The binder covered a patch of a Thermodesulfobacteriota head decoration protein made mostly of loops, with a short stretch of strand among them. The patch offered small hydrophobic side chains, exposed backbone and a few aspartates.

The target sequence was: MEETTLNQKTLIASDTYDPVLKKQTIGTGIDLIAGTILGRVTASRKLLAYAAASNDGSQNPVGVLMEDASAAASDVDAVVGFPGAYVKGNMIGLDQAGEDALEARGIIFI

The starting design, a 76-residue minibinder, was: GPPPASPAQLARAEAVAINMAASVKEKIKEERGKKSKKELEEYKEQLVEQILRRMFKKFPEKEKIKEAIEEVIYNN

A model of the two together, with the target as the first chain:
């Protein structure tokens, strides 16, 4: 039994606004943990951790990683959350600009 | 170990780390008034260490990633 880890738990914030979940390709780079905000690389269409300072398309957030993805050495398929309501405090890499952009996509943080 | 990161790989990893550092700063703001200054510093250190251990464990230039995170967190 354990208490809490930063990203261990409740990512979905609503029982009545079910998230749209879809398996997506996480591109090679670093290992990602559940709760990481993801952006899409324009050229490859693969998802990487959202970074506002990027210029490859991943500066535009599109979803929330729903499970750990060990992508340090290779691409990995993982479940990603799209429109839905997510627990704001359990997100990783979310900033104000990302929150505003995701809200426009129907991705709400509570 | 793993091969050295290319300059492009390092730059992208640093951009990710900067975003995560900003997220850490927001979490610290939310805890102000609820924790002592010492407790906040310990919480900050725990969050940074978790990011490095869990996300950048296999990245060859972890020291540069740590520097990027700390520059955001401790820079006014």

All structures and changes in binding described here came from computation, and none was observed experimentally. The binder's first helix lay along target L48 to A52 and G89 to D95, while its second helix and the following loop met target L6, N7 and I30 to I33. Each variant was made from, and compared with, the baseline, the best design up to that point.

The first variant combined R12→A, N19→Q and R54→M. Binder R12 had rested on target L48, N19 had hydrogen-bonded to target D95 and the backbone of A52 and G93, and R54 had engaged target N7, I33 and D68. The calculation strongly disfavored it. No reliable placement emerged, so the swaps could not be judged separately.

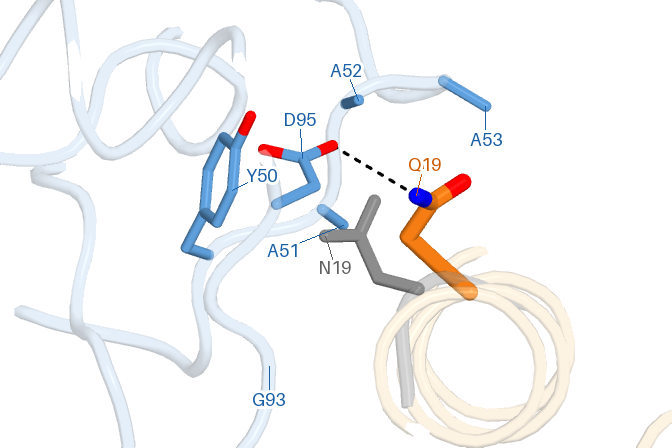
N19→Q near target A52, G93 and D95, with the old side chain gray, the new one orange and the target's residues blue. Only one of the repeated predictions is pictured each time, with dashes for its possible hydrogen bonds; some don't hold up in repeat predictions, and the text doesn't count them.

R54→M came again with A15→I and M55→S. Binder A15 had grazed target A51, A53 and S54, and M55 had lain against target I30, L32 and I33. This variant underperformed badly in silico. Isoleucine reached target A51 and A53, but methionine could not keep the arginine's polar bonds, and serine traded hydrophobic contact for a bond to the target's D31 backbone. Binder N19 also lost its bonds to target A52 and D95 and gained one to Y50, perhaps nudged by the isoleucine one turn away.

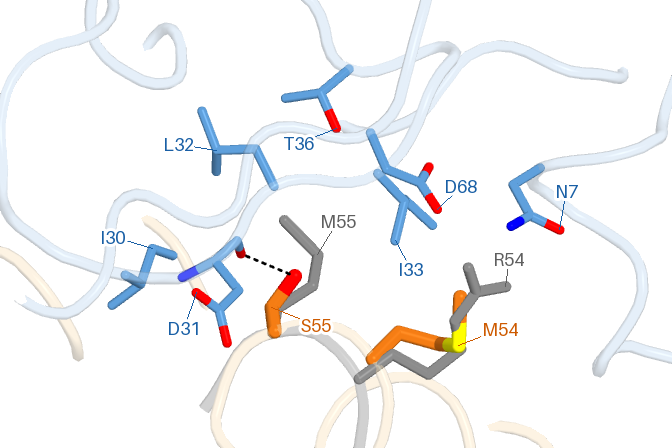
M55→S and R54→M with target N7, I30 to I33 and D68.

Next, V16→I, N19→H and F56→L altered the binder's contacts with target A49, the loop around A52, and I30, respectively. The variant was heavily disfavored by the calculation, and its position on the target was uncertain. Even conservative hydrophobic swaps change shape, which may have mattered here.

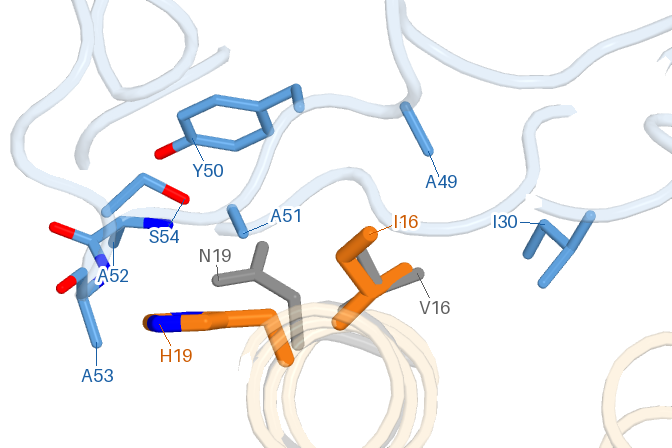
N19→H and V16→I, overlaid on the earlier pose, beside target I30 and A49 to S54.

R53→E, R54→N and M55→N changed consecutive residues of the second helix. Binder R53 had no lasting target contact, R54 formed a salt bridge with target D68, and M55 covered target I30, L32 and I33. The variant outperformed the starting design in silico and became the baseline. E53 stayed free, N54 still touched target I33, and N55 added a hydrogen bond to the target's D31 backbone while keeping the main-chain bond there. Small amides may have suited this exposed backbone, although the contacts did not explain the gain well: the salt bridge was gone, as was binder N19's bond to target D95.

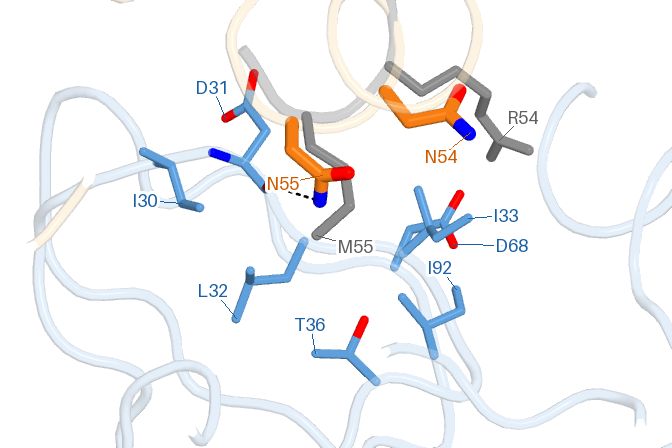
M55→N and R54→N with target I30 to I33 and D68.

On this baseline, N19→W, N54→K and F56→L replaced residues touching target A51, I33 and I30, respectively. The variant fell far behind in silico, with no dependable binding geometry. Tryptophan was plausibly too large to reproduce the asparagine's backbone bonds, though it was not tested alone.

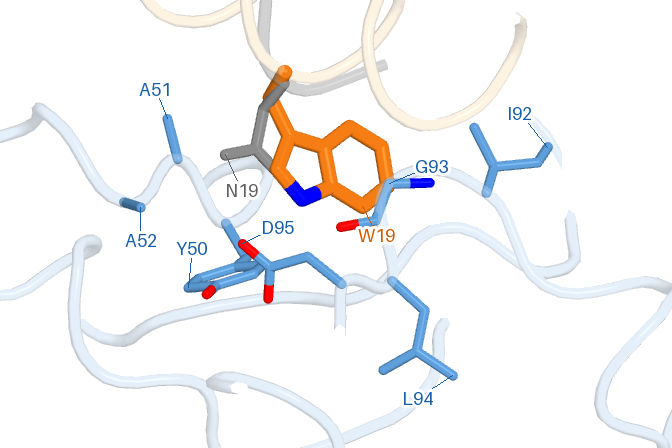
N19→W, overlaid on the earlier pose, between target Y50 to A52 and I92 to D95.

Another variant paired V16→P and M20→H, at the contacts with target A49 and I92, with N55→M, at the bonds to target D31. The calculation disfavored it sharply and could not place it with confidence. Proline lacks the amide hydrogen that a helix needs, so it may have distorted the first helix.

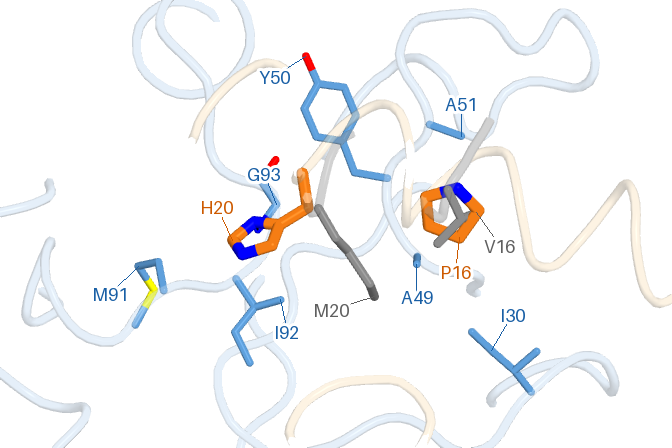
M20→H and V16→P near target A49 and I92.

R12→F and M20→R exchanged charged and hydrophobic character. In the baseline, binder R12 touched target L48 and paired with D56, while M20 leaned on target I92. The variant underperformed by a wide margin in silico and found no convincing pose. Phenylalanine could not form the salt bridge, and arginine would have brought charge to a hydrophobic contact.

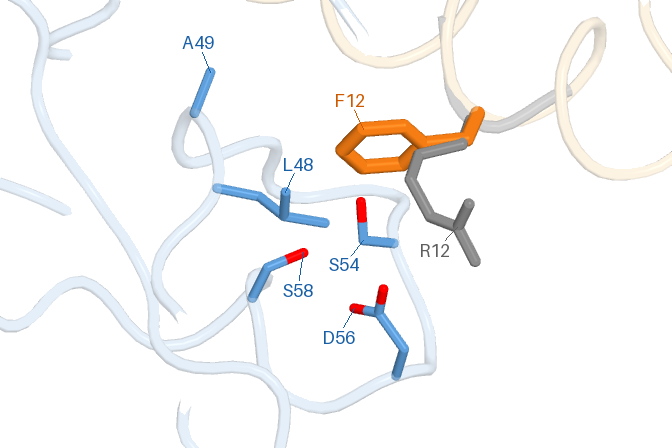
R12→F, overlaid on the earlier pose, near target L48, D56 and S58.

The same positions received R12→M and M20→Y, alongside N54→M at the contact with target I33. This combination was strongly disfavored by the calculation. The binder shifted, with M12 on target G29, Y20 on I92 and G93, and M54 still on I33. Backbone bonds from binder S23, K27 and N55 were lost, suggesting that the bulky tyrosine may have displaced the helices.

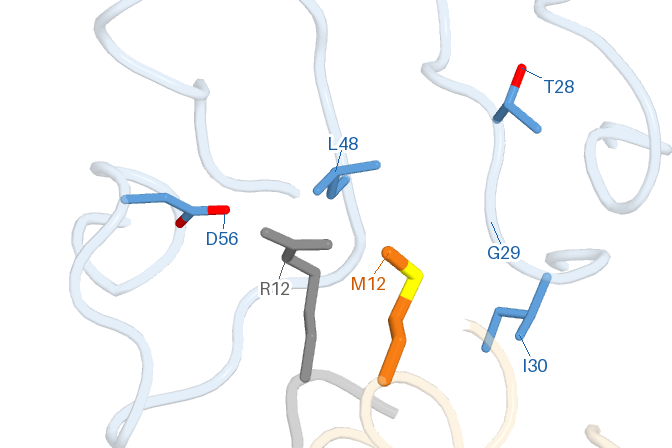
R12→M with target G29, L48 and D56.

F56→A and F59→Y addressed the end of the second helix and its loop, where binder F56 sat on target I30 and F59 only brushed target G29 and I30. In silico, the variant underperformed severely, leaving no trustworthy complex. Losing the ring over I30 was a plausible cause.

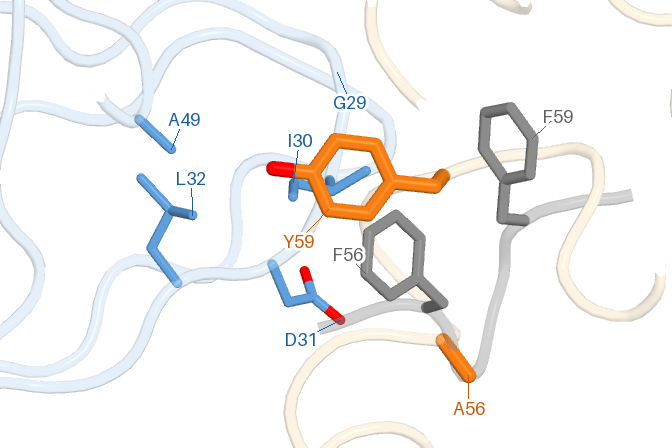
F59→Y and F56→A, overlaid on the earlier pose, near target G29 to L32.

A15→I and N55→L put branched hydrophobic groups where the binder had skimmed target A53 and bonded to the target's D31 backbone. The calculation came down heavily against the pair, and the docking was uncertain. Leucine could not supply the side-chain hydrogen bond, but A15→I had also appeared in an earlier disfavored variant.

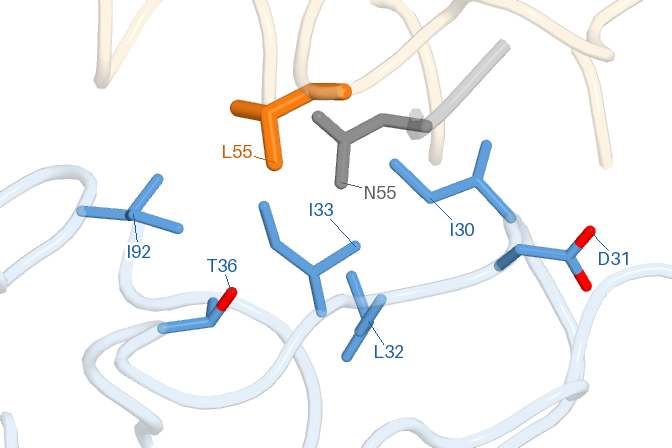
N55→L beside target I30 to I33.

F56→M with F59→Y revisited the phenylalanines next to target I30. This variant also lagged far behind in silico, without a settled pose. Flexible methionine may have been a poor substitute for a flat ring, or the recurring tyrosine may have been responsible.

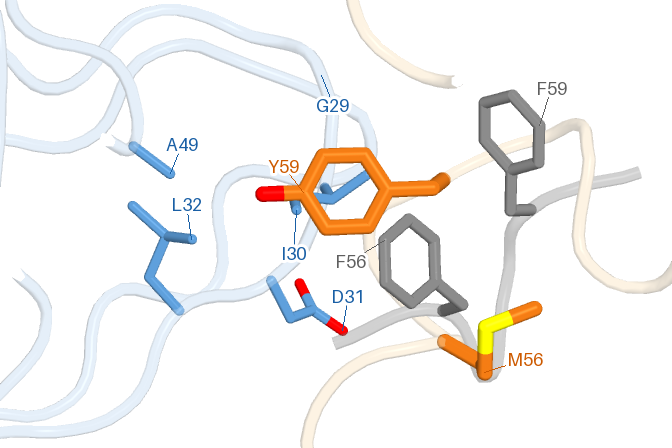
F59→Y and F56→M, overlaid on the earlier pose, near target G29 to L32.

A15→P and N55→H returned to the light contact near target A53 and the bonds to target D31. The variant underperformed in silico, clearly but not drastically. Histidine kept those bonds and added contact with target L32, I33 and I92, while proline touched target A53. Binder R12 lost its salt bridge to target D56, possibly because proline disturbed the helix.

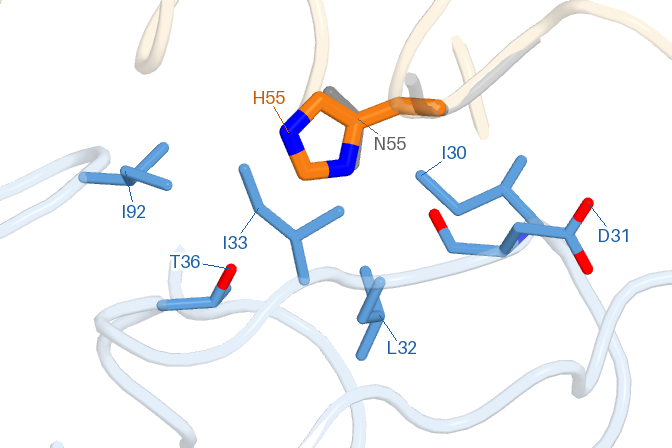
N55→H with target D31, L32, I33 and I92.

N54→R and N55→K replaced the amides at target I33 and D31 with long cations. The calculation disfavored the variant by a large margin and gave no credible arrangement. Since the starting design had accommodated R54, lysine or the adjacent charges seemed the likelier problem.

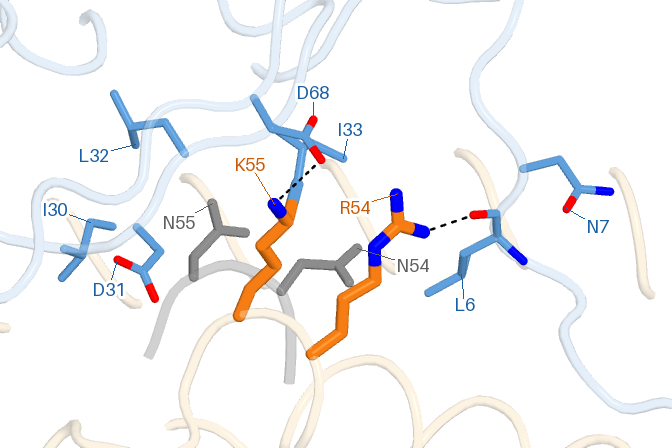
N55→K and N54→R near target N7, D31, I33 and D68.

F56→M, K58→Q and F59→M reworked the region facing target I30, where binder K58 also paired with target D31 and touched A72. The variant underperformed greatly in silico and could not be positioned reliably. Both rings and a salt bridge had been removed together, and any of these could have mattered.

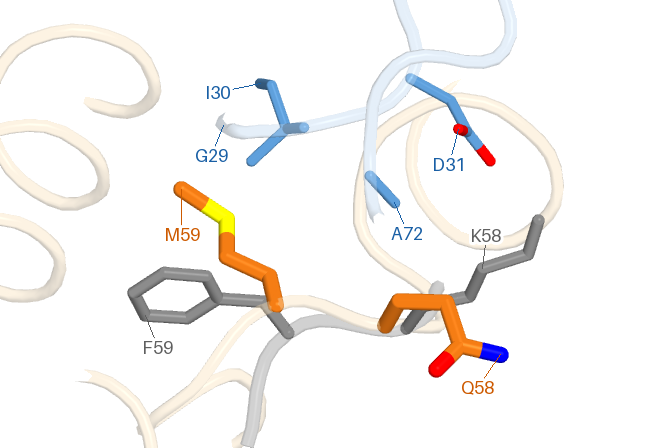
K58→Q and F59→M near target G29 to D31 and A72.

N19→V and S23→M replaced binder residues that each hydrogen-bonded to the target's G93 backbone. The pair was strongly disfavored by the calculation, with the binding mode unresolved. Neither new side chain could donate a hydrogen bond, which probably left that loop without its partners.

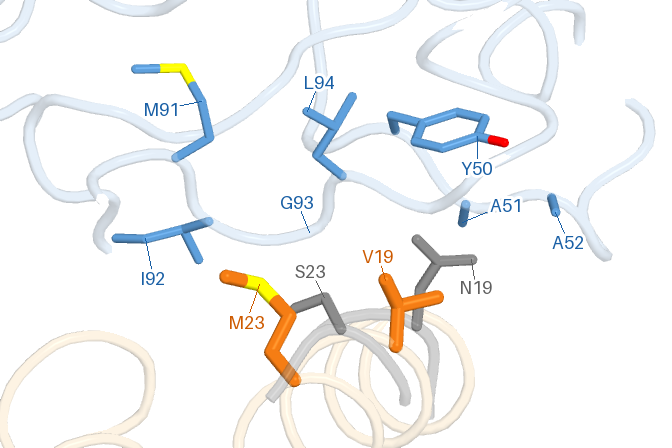
S23→M and N19→V near target A52 and G93.

V16→N, M20→E and S23→P changed the first helix where it met target A49, I92 and G93. In silico, this variant fell well short of the baseline, a large loss. The binder adopted another pose, with N16 and E20 on target I30 and P23 on I33. Polar replacements for hydrophobic contacts, plus a mid-helix proline, likely undid the original fit.

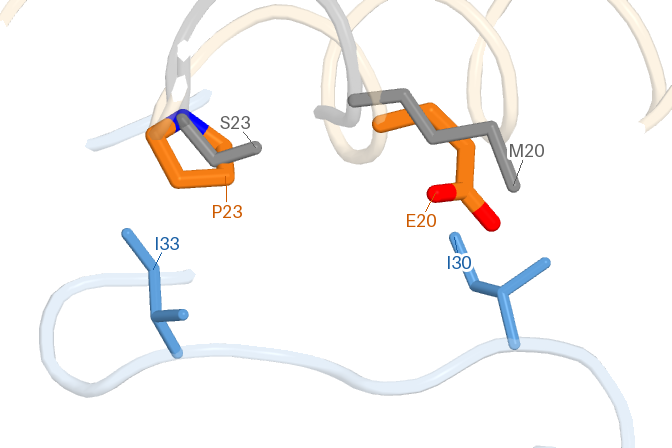
M20→E and S23→P with target I30 and I33, the old binder overlaid on the new pose.

R12→M, N19→H and S23→T altered the salt bridge to target D56 and the bonds to target A52 and G93. The calculation rated the variant about level with the baseline, which was retained. H19 preserved the asparagine's backbone bonds, T23 lay against target G93 to D95 without the serine's bond, and M12 moved to target G29. Binder V16 gained contact with target I30, while K27 lost its bond to target G89. Histidine could apparently serve at position 19, and R12 was dispensable in this combination.

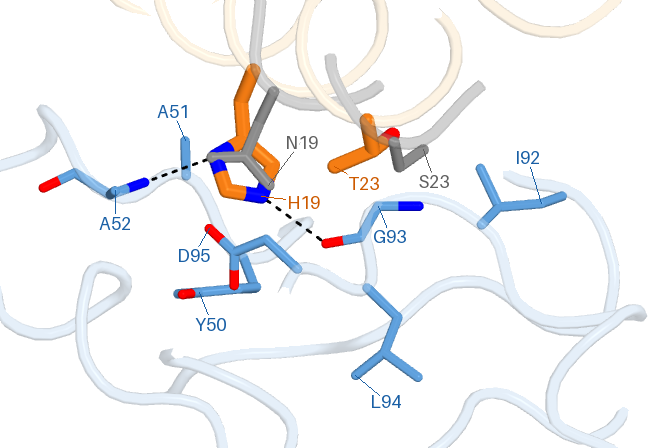
N19→H and S23→T with target Y50 to A52 and G93 to D95.

Q46→E, in the second helix, and K62→V, in the third, changed binder residues with no persistent target contact. The variant was favored by the calculation and became the baseline. E46 hydrogen-bonded to target T5, and binder V24, K27 and L47 gained contact with target L6, while V62 remained off the interface. The glutamate may have helped secure the target's N-terminal segment, though neither swap was tested alone.

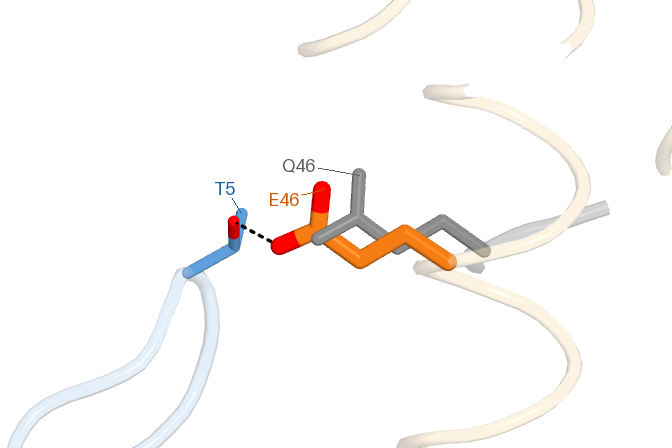
Q46→E with target T5.

This design, carrying Q46→E, R53→E, R54→N, M55→N and K62→V, was the best overall. It outperformed the start in silico and had a confidently predicted interface.

Its sequence was: GPPPASPAQLARAEAVAINMAASVKEKIKEERGKKSKKELEEYKEELVEQILENNFKKFPEVEKIKEAIEEVIYNN

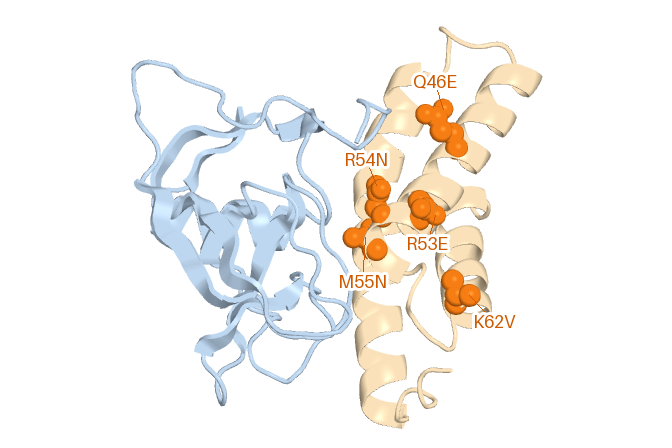
The final complex, with the target pale blue, the binder pale orange and the side chains that differ from the start as orange spheres.

Overall, the predictions favored a binder that met the target's exposed backbone with compact hydrogen-bonding side chains: asparagine or perhaps histidine at 19 for target A52 and G93, serine or perhaps threonine at 23, and asparagine at 55 for target D31. Hydrophobic V16, M20 and F56 covered target A49, I92 and I30, while R12 and K58 paired with target D56 and D31. N54 met target N7 and I33, and E46, with V24, K27, Y43, L47 and Q50, held the segment around target T5 and L6. The predictions disfavored variants with proline in the first helix, charge or rings at 20, nonpolar or very bulky residues at 19, or replacements for F56. Because swaps always came in groups, these preferences remained inferences about individual positions.